A phenylalanine on a helix of the target offers its flat, greasy ring to an approaching binder, with loops and a few positive side chains nearby. The target is a DUF3211 domain-containing protein from an unclassified Sulfolobus, possibly just one domain of it, and the binder is a helical minibinder of 75 residues. All structures here are predictions, and every effect on binding is computed from them, not measured.

Target sequence: MELEKEIKVNHEITSLFKILSDPCFIIPKIFPSIKHIECKGDEFKGNGNLSILGEYDFRGRVYVGDSRIKYIYNTTKGNGTLEIEKVNVGIIKLKLEHDNGLSSYFIRFLFSSNLRKMEKELDEEIRIERIRRKI

Starting binder: MPGETFDERSNRALARVVDEGMPEEDAREAWGLLSRGEREAILDVIEDDPDMVGELVRLLRRILRASREARRRRR

Co-folded model of the target and the binder:
Amino acid sequence: MELEKEIKVNHEITSLFKILSDPCFIIPKIFPSIKHIECKGDEFKGNGNLSILGEYDFRGRVYVGDSRIKYIYNTTKGNGTLEIEKVNVGIIKLKLEHDNGLSSYFIRFLFSSNLRKMEKELDEEIRIERIRRKI
Amino acid sequence: MPGETFDERSNRALARVVDEGMPEEDAREAWGLLSRGEREAILDVIEDDPDMVGELVRLLRRILRASREARRRRR
């Protein structure tokens, strides 16, 4: 399964990439029904719960480049990547690839819902986070 | 829709599922197996993109089949 979304974010690039490369900021906005997340350096892990699929565990790592950030993760309900790329002034592109056989329709709805929320809310959420971090 | 309840939103989405050919009793059974948060996420997507109703039908049919198979195996 592959989902893409371009999102308007109007922020200074260094501050933007610091926040977008923080798994404890990004992952809870993408993964549904998270109960717990821990972040240590470029690694993250945690768990969540889905009604018909039950509990799931996840772990992953983030890789940061000059114009691209890549999350690579594994879960008990599928594995995947999230890429975040600066594609223009004030525009990022999120590309989510998730390999999950039986549950693809369910996961597609949940990821799609979260990406739609991010399209509407991410710019403001980053503004607030920059204030909190004083960056 | 200002003032629309969650149940009214659900009924409208399920009516579209039924219009696509899924029996109403089956659609309601499968819908009830989802959490409220999961149902809300689906409603948000369907209301924003009605072309996704076909995907919802496929999802509900899979949920129902899996649930009924699980019940048969527990005897």

Each mutant swaps binder residues in the incumbent, the best design so far, and is compared with it.

## Mutant 1

Q: Binder Ile63, in helix 4, rests against the target's Ile52. What does Ile63 to Val do?

A: Predicted binding is about the same, so the starting design remains the incumbent. The shorter valine still reaches Ile52, although binder Leu34 loses touch with that residue.

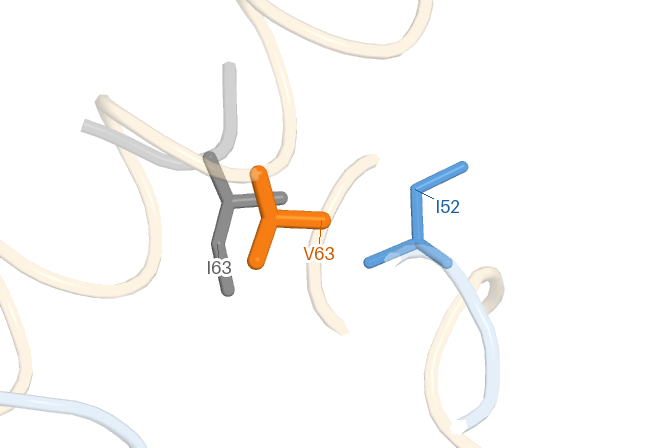
Ile63 to Val beside Ile52, with the old side chain gray, the new one orange and the target's residues blue. In every panel, a dashed line is a polar contact in that particular model; the discussion ignores those that don't recur across predictions.

## Mutant 2

Q: Binder Asp48, in helix 3, forms a salt bridge with target Arg116. How does Asp48 to Glu fare?

A: The modelled interaction holds steady, and the swap is not kept. Glutamate preserves the bridge, suggesting that either acid can reach the flexible arginine.

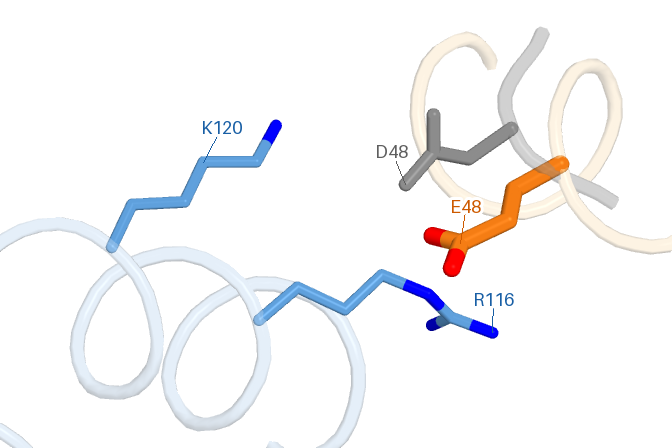
Asp48 to Glu, with target Arg116 and Lys120.

## Mutant 3

Q: Binder Asp26, in helix 2, has no steady contact with the target. What follows from Asp26 to Glu?

A: Predicted binding is essentially unchanged, as is the incumbent. Glutamate carries the same charge and also stays clear of the target.

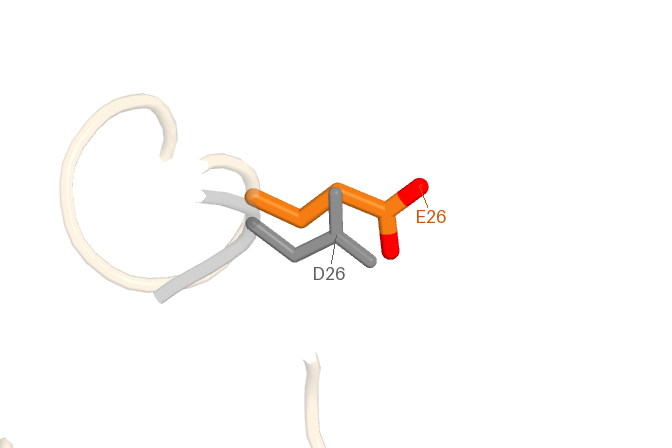
Asp26 to Glu, with no target residue near enough to draw.

## Mutant 4

Q: In binder helix 4, Leu56 grazes target Phe109, and Leu59 lies against Phe106 and Phe109. What about Leu56 to Phe with Leu59 to Tyr?

A: The pair is predicted to bind worse and is dropped. The binder can no longer be placed reliably. The added rings may crowd the target's phenylalanines, but neither swap is tested alone.

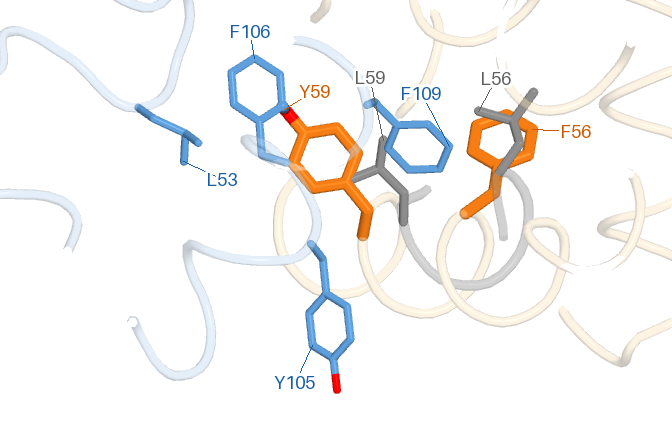
Leu56 to Phe and Leu59 to Tyr, with target Leu53, Tyr105, Phe106 and Phe109.

## Mutant 5

Q: Binder Leu33, in helix 2, only brushes target Ser51 and Ile52. What does Leu33 to Gln do?

A: It makes little difference to predicted binding and is set aside. Glutamine skims the same residues, so this fringe position seems to tolerate a polar side chain.

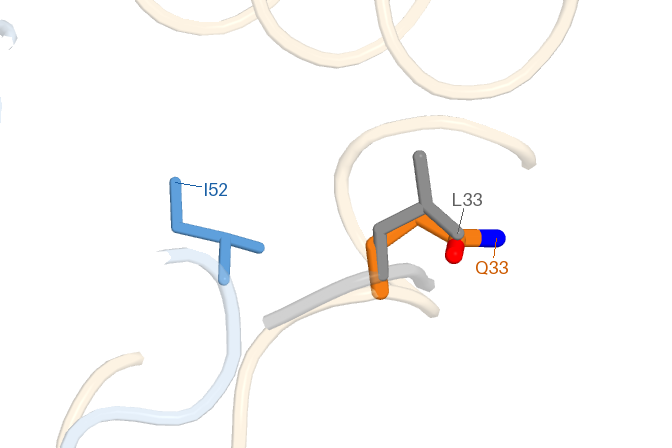
Leu33 to Gln beside target Ile52.

## Mutant 6

Q: In binder helix 4, Glu55 leans on target Tyr105, and Leu56 grazes Phe109. How does Glu55 to Leu with Leu56 to Ile fare?

A: The modelled interaction gets much weaker, and the incumbent stands. No dependable binding position emerges. Lost charge or isoleucine's branching near the backbone could matter, but the contacts cannot explain the size of the drop.

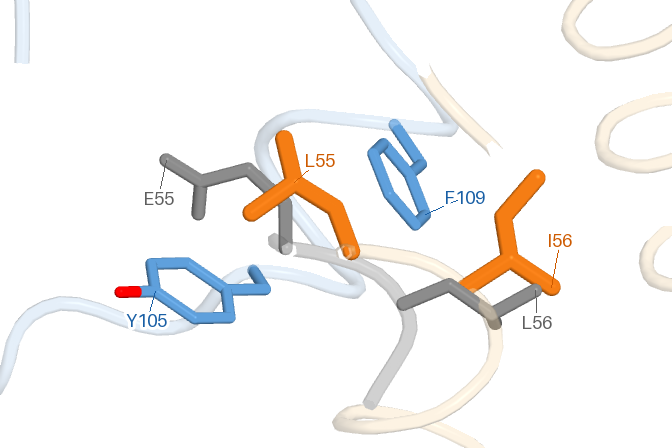
Glu55 to Leu and Leu56 to Ile, with target Tyr105 and Phe109.

## Mutant 7

Q: Binder Ala41, in helix 3, touches target Leu110, while Leu59 meets Phe106 and Phe109. What follows from Ala41 to Gln with Leu59 to Met?

A: This mutant is predicted to bind better and becomes the incumbent. The binder shifts, bringing Gln41 against target Leu50 and Phe106, and Met59 against Tyr105 and Phe109. Binder Asp49 gains a salt bridge to target Lys120, and binder Asp51 one to Arg116, while binder Leu34 loses its contacts. The longer side chains may favor this new seating, though their shares cannot be separated.

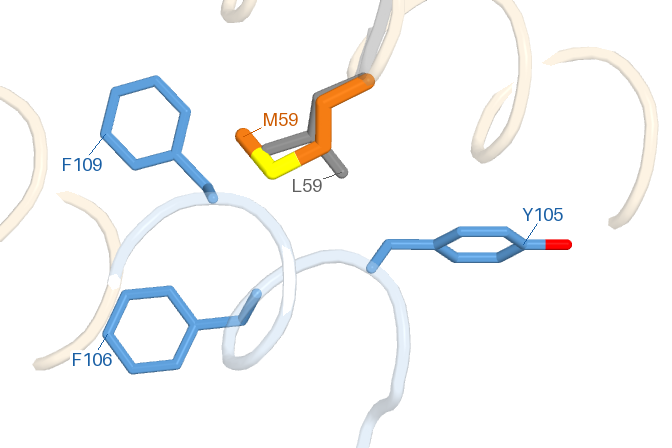
Leu59 to Met near target Tyr105, Phe106 and Phe109, with the old binder laid onto the new pose.

## Mutant 8

Q: In binder helix 3, Gly37 is just within reach of target Ile52, and Ile46 sits against Phe109. What about Gly37 to Ser with Ile46 to Ala?

A: These swaps are predicted to weaken binding and are discarded. Ser37 merely brushes target Ser51, and Ala46 has no steady partner. Uncovering Phe109 is a plausible cost, although the serine may contribute.

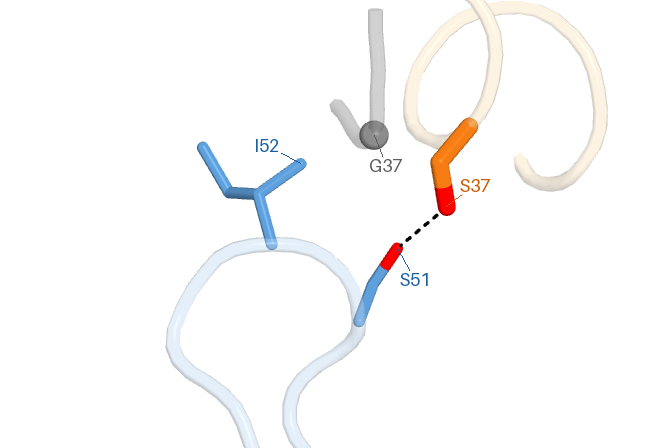
Gly37 to Ser, with target Ser51 and Ile52.

## Mutant 9

Q: Binder Asp49, in a loop, forms salt bridges with target Arg116 and Lys120, and Ile63 now touches Tyr105. How does Asp49 to Ala with Ile63 to Val fare?

A: The modelled interaction gets weaker, so neither swap is kept. Val63 still meets Tyr105, but alanine cannot make the bridges. Their loss is the likelier cause, since Val63 alone was neutral in the starting design.

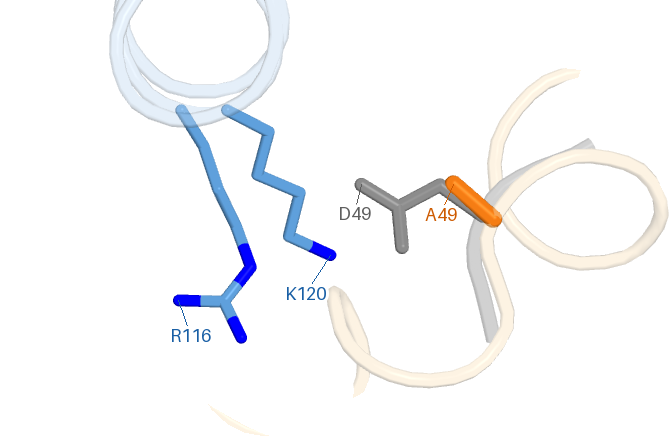
Asp49 to Ala, with target Arg116 and Lys120.

## Mutant 10

Q: In binder helix 4, Met52 spans target Phe109, Ser112, Ser113 and Arg116. Binder Arg62 touches Tyr105, close to the like charge of target Arg108. What does Met52 to Leu with Arg62 to Tyr do?

A: The mutant is predicted to bind worse, and the incumbent stays. The binder moves, leaving Leu52 with only Arg116 and putting Tyr62 against Phe106. The Asp49 bridge to target Lys120 breaks. Lost coverage of the target helix may outweigh any relief from charge repulsion.

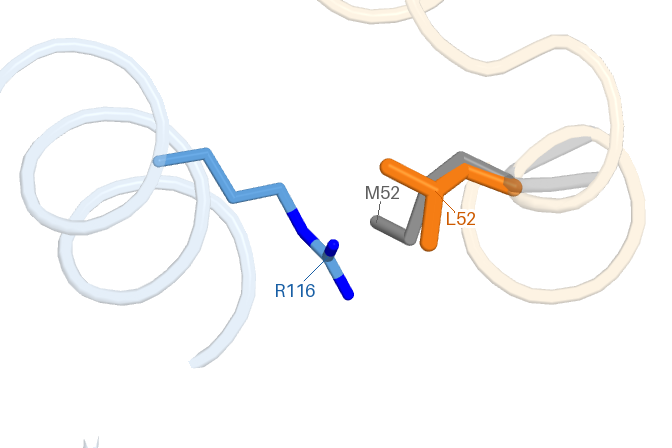
Met52 to Leu near target Arg116, with the old binder laid onto the new pose.

## Mutant 11

Q: Binder Gln41 contacts target Leu50 and Phe106, and Arg62 lies against Tyr105. What follows from Gln41 to Ala with Arg62 to Ile?

A: Predicted binding weakens, and the pair is dropped. In a shifted pose, Ala41 hardly reaches target Leu110 and Ser113, and Ile62 only skims Leu102 and Tyr105. Binder Asp49 and Asp51 lose bridges to Lys120 and Arg116, respectively. Both replacements may be too short to hold the previous arrangement.

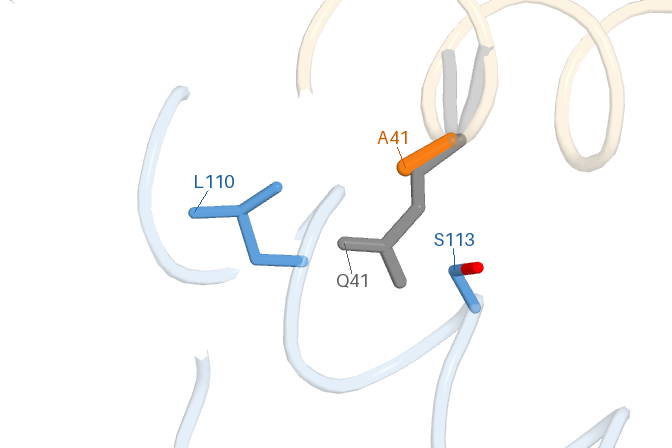
Gln41 to Ala near target Leu110 and Ser113, with the old binder laid onto the new pose.

## Mutant 12

Q: Binder Met59 nestles against target Tyr105 and Phe109. What does Met59 to Asp do?

A: The swap is predicted to strengthen binding, making this the new incumbent. Asp59 touches target Phe106 and hydrogen-bonds to its backbone. As the binder shifts, its Glu38 regains hydrogen bonds to target Ser51 and its Leu34 returns to Phe106, though Asp49 loses the Arg116 bridge. A short acid probably suits this spot because a backbone NH offers it a partner among the rings.

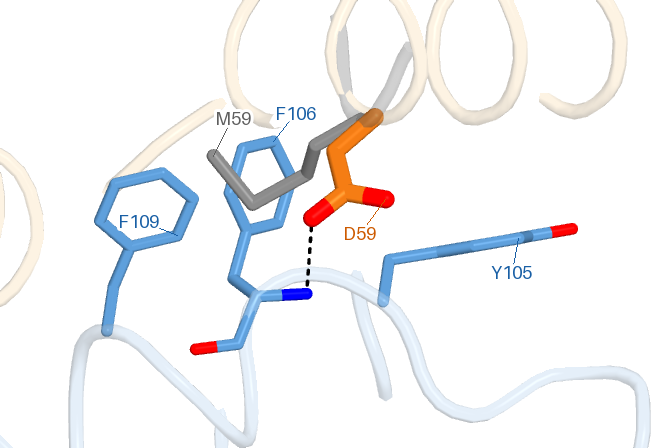
Met59 to Asp near target Tyr105, Phe106 and Phe109, with the old binder laid onto the new pose.

## Mutant 13

Q: Binder Ser35, in a loop, makes a backbone hydrogen bond to target Ser51, and Ile63 touches Ile52 and Phe106. How does Ser35 to Trp with Ile63 to Val fare?

A: The modelled interaction gets stronger, and this mutant takes over as incumbent. Trp35 lies across target Asn49, Leu50 and Ser51, while Val63 adds Tyr105 to its neighbors. The broad tryptophan ring plausibly buries more surface, but it is never tested without the valine.

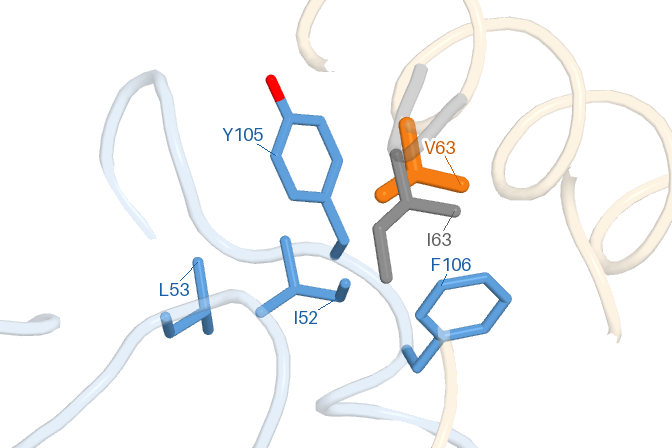
Ile63 to Val, with target Ile52, Leu53, Tyr105 and Phe106.

## Mutant 14

Q: In binder helix 3, Val45 fits against target Phe109, Ser112 and Ser113, and Asp48 bridges to Arg116. What about Val45 to Gln with Asp48 to Met?

A: The pair is predicted to bind far worse and is discarded. The binder's placement becomes uncertain. A polar group beside Phe109 and an uncharged one beside Arg116 could each be a mismatch.

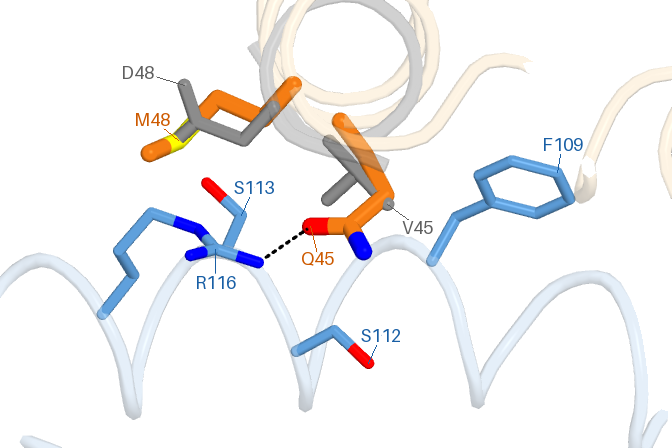
Val45 to Gln and Asp48 to Met, with target Phe109, Ser112, Ser113 and Arg116.

## Mutant 15

Q: Binder Asp48 pairs with target Arg116, and Leu60, in helix 4, rests on Phe106. What follows from Asp48 to Gln with Leu60 to Tyr?

A: Predicted binding weakens sharply, so the incumbent holds. Neither new residue keeps a steady target contact. Set beside the tolerated glutamate, this hints that position 48 needs its charge, though tyrosine's bulk could also be responsible.

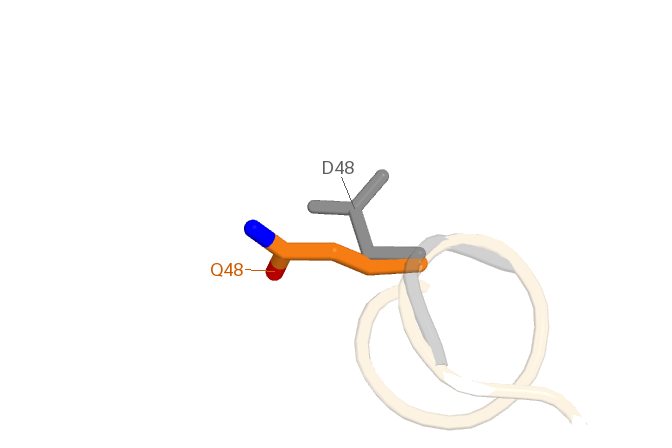
Asp48 to Gln, with the old binder laid onto the new pose and no target residue near enough to draw.

## Mutant 16

Q: Binder Glu55 now touches target Phe109 and forms a salt bridge with Arg108, while Arg62 meets Tyr105. What does Glu55 to Phe with Arg62 to Gln do?

A: The modelled interaction is about as strong as before, and the swaps are not kept. Phe55 retains both neighbors without the bridge. Gln62 touches target Ser103 and Tyr105 and hydrogen-bonds to the Leu102 backbone, and binder Asp59 gains a hydrogen bond to Ser104. Gains and losses may cancel.

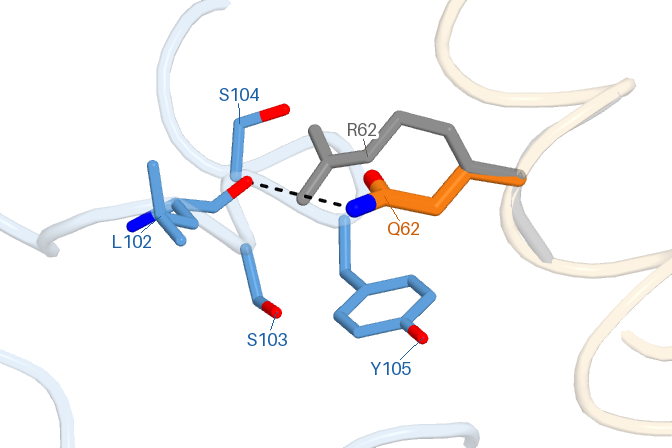
Arg62 to Gln, with target Leu102, Ser103, Ser104 and Tyr105.

## Mutant 17

Q: Binder Asp59 hydrogen-bonds to the backbone of target Phe106. How does Asp59 to Arg fare?

A: It is predicted to weaken binding greatly and is dropped. No trustworthy arrangement of the complex remains. Arginine cannot accept that hydrogen bond, but leucine and methionine were accommodated here, so its size or its charge near target Arg108 probably matters too.

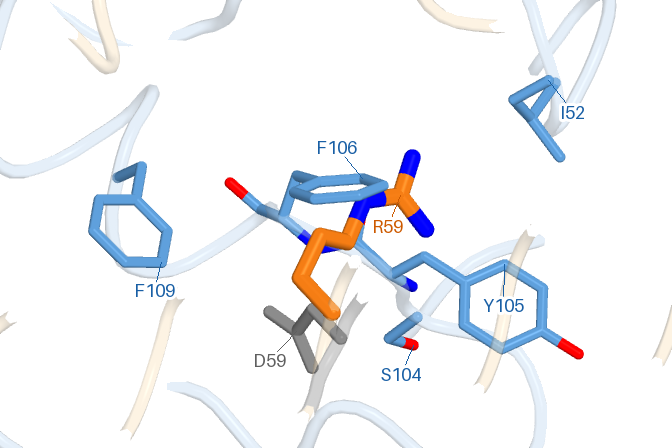
Asp59 to Arg near target Ser104, Tyr105, Phe106 and Phe109, with the mutant laid onto the earlier design's pose.

## What the target wants

The best design is mutant 13, carrying Ser35 to Trp, Ala41 to Gln, Leu59 to Asp and Ile63 to Val. It is predicted to bind far better than the start, with a confidently modelled interface.

Final binder: MPGETFDERSNRALARVVDEGMPEEDAREAWGLLWRGEREQILDVIEDDPDMVGELVRDLRRVLRASREARRRRR

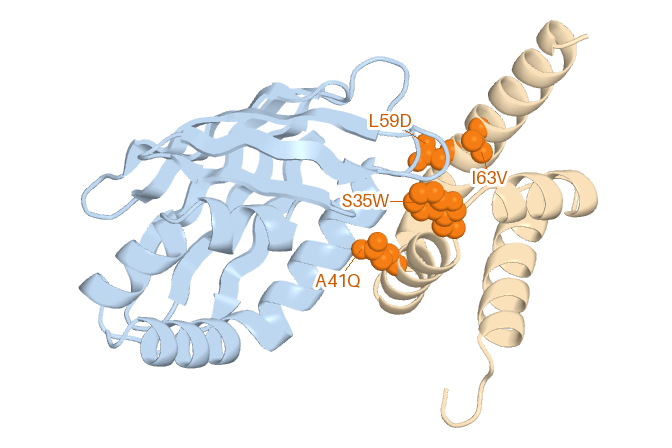
The final complex, with the target pale blue, the binder pale orange and side chains that differ from the start as orange spheres.

The predictions favor hydrophobic cover for target Phe106 and Phe109, supplied by binder Leu34, Ile42, Val45, Ile46, Met52, Leu56, Leu60 and Val63. They favor a short acid at binder position 59 for the Phe106 backbone, and either acid at 48 for target Arg116. Around this core, binder Glu38 hydrogen-bonds to target Ser51, Gln41 does so to Ser113 and Asn114, and Trp35 covers Asn49 to Ser51. Binder positions 26 and 33 appear forgiving, and 55 and 62 tolerate some change.

The clearest thing to avoid is arginine at binder position 59. Paired swaps give less certain warnings against removing the negative charge at 48 or 49, shortening 41, 46 or 52, making 45 polar, changing Leu56, and forcing aromatic rings into 59 or 60.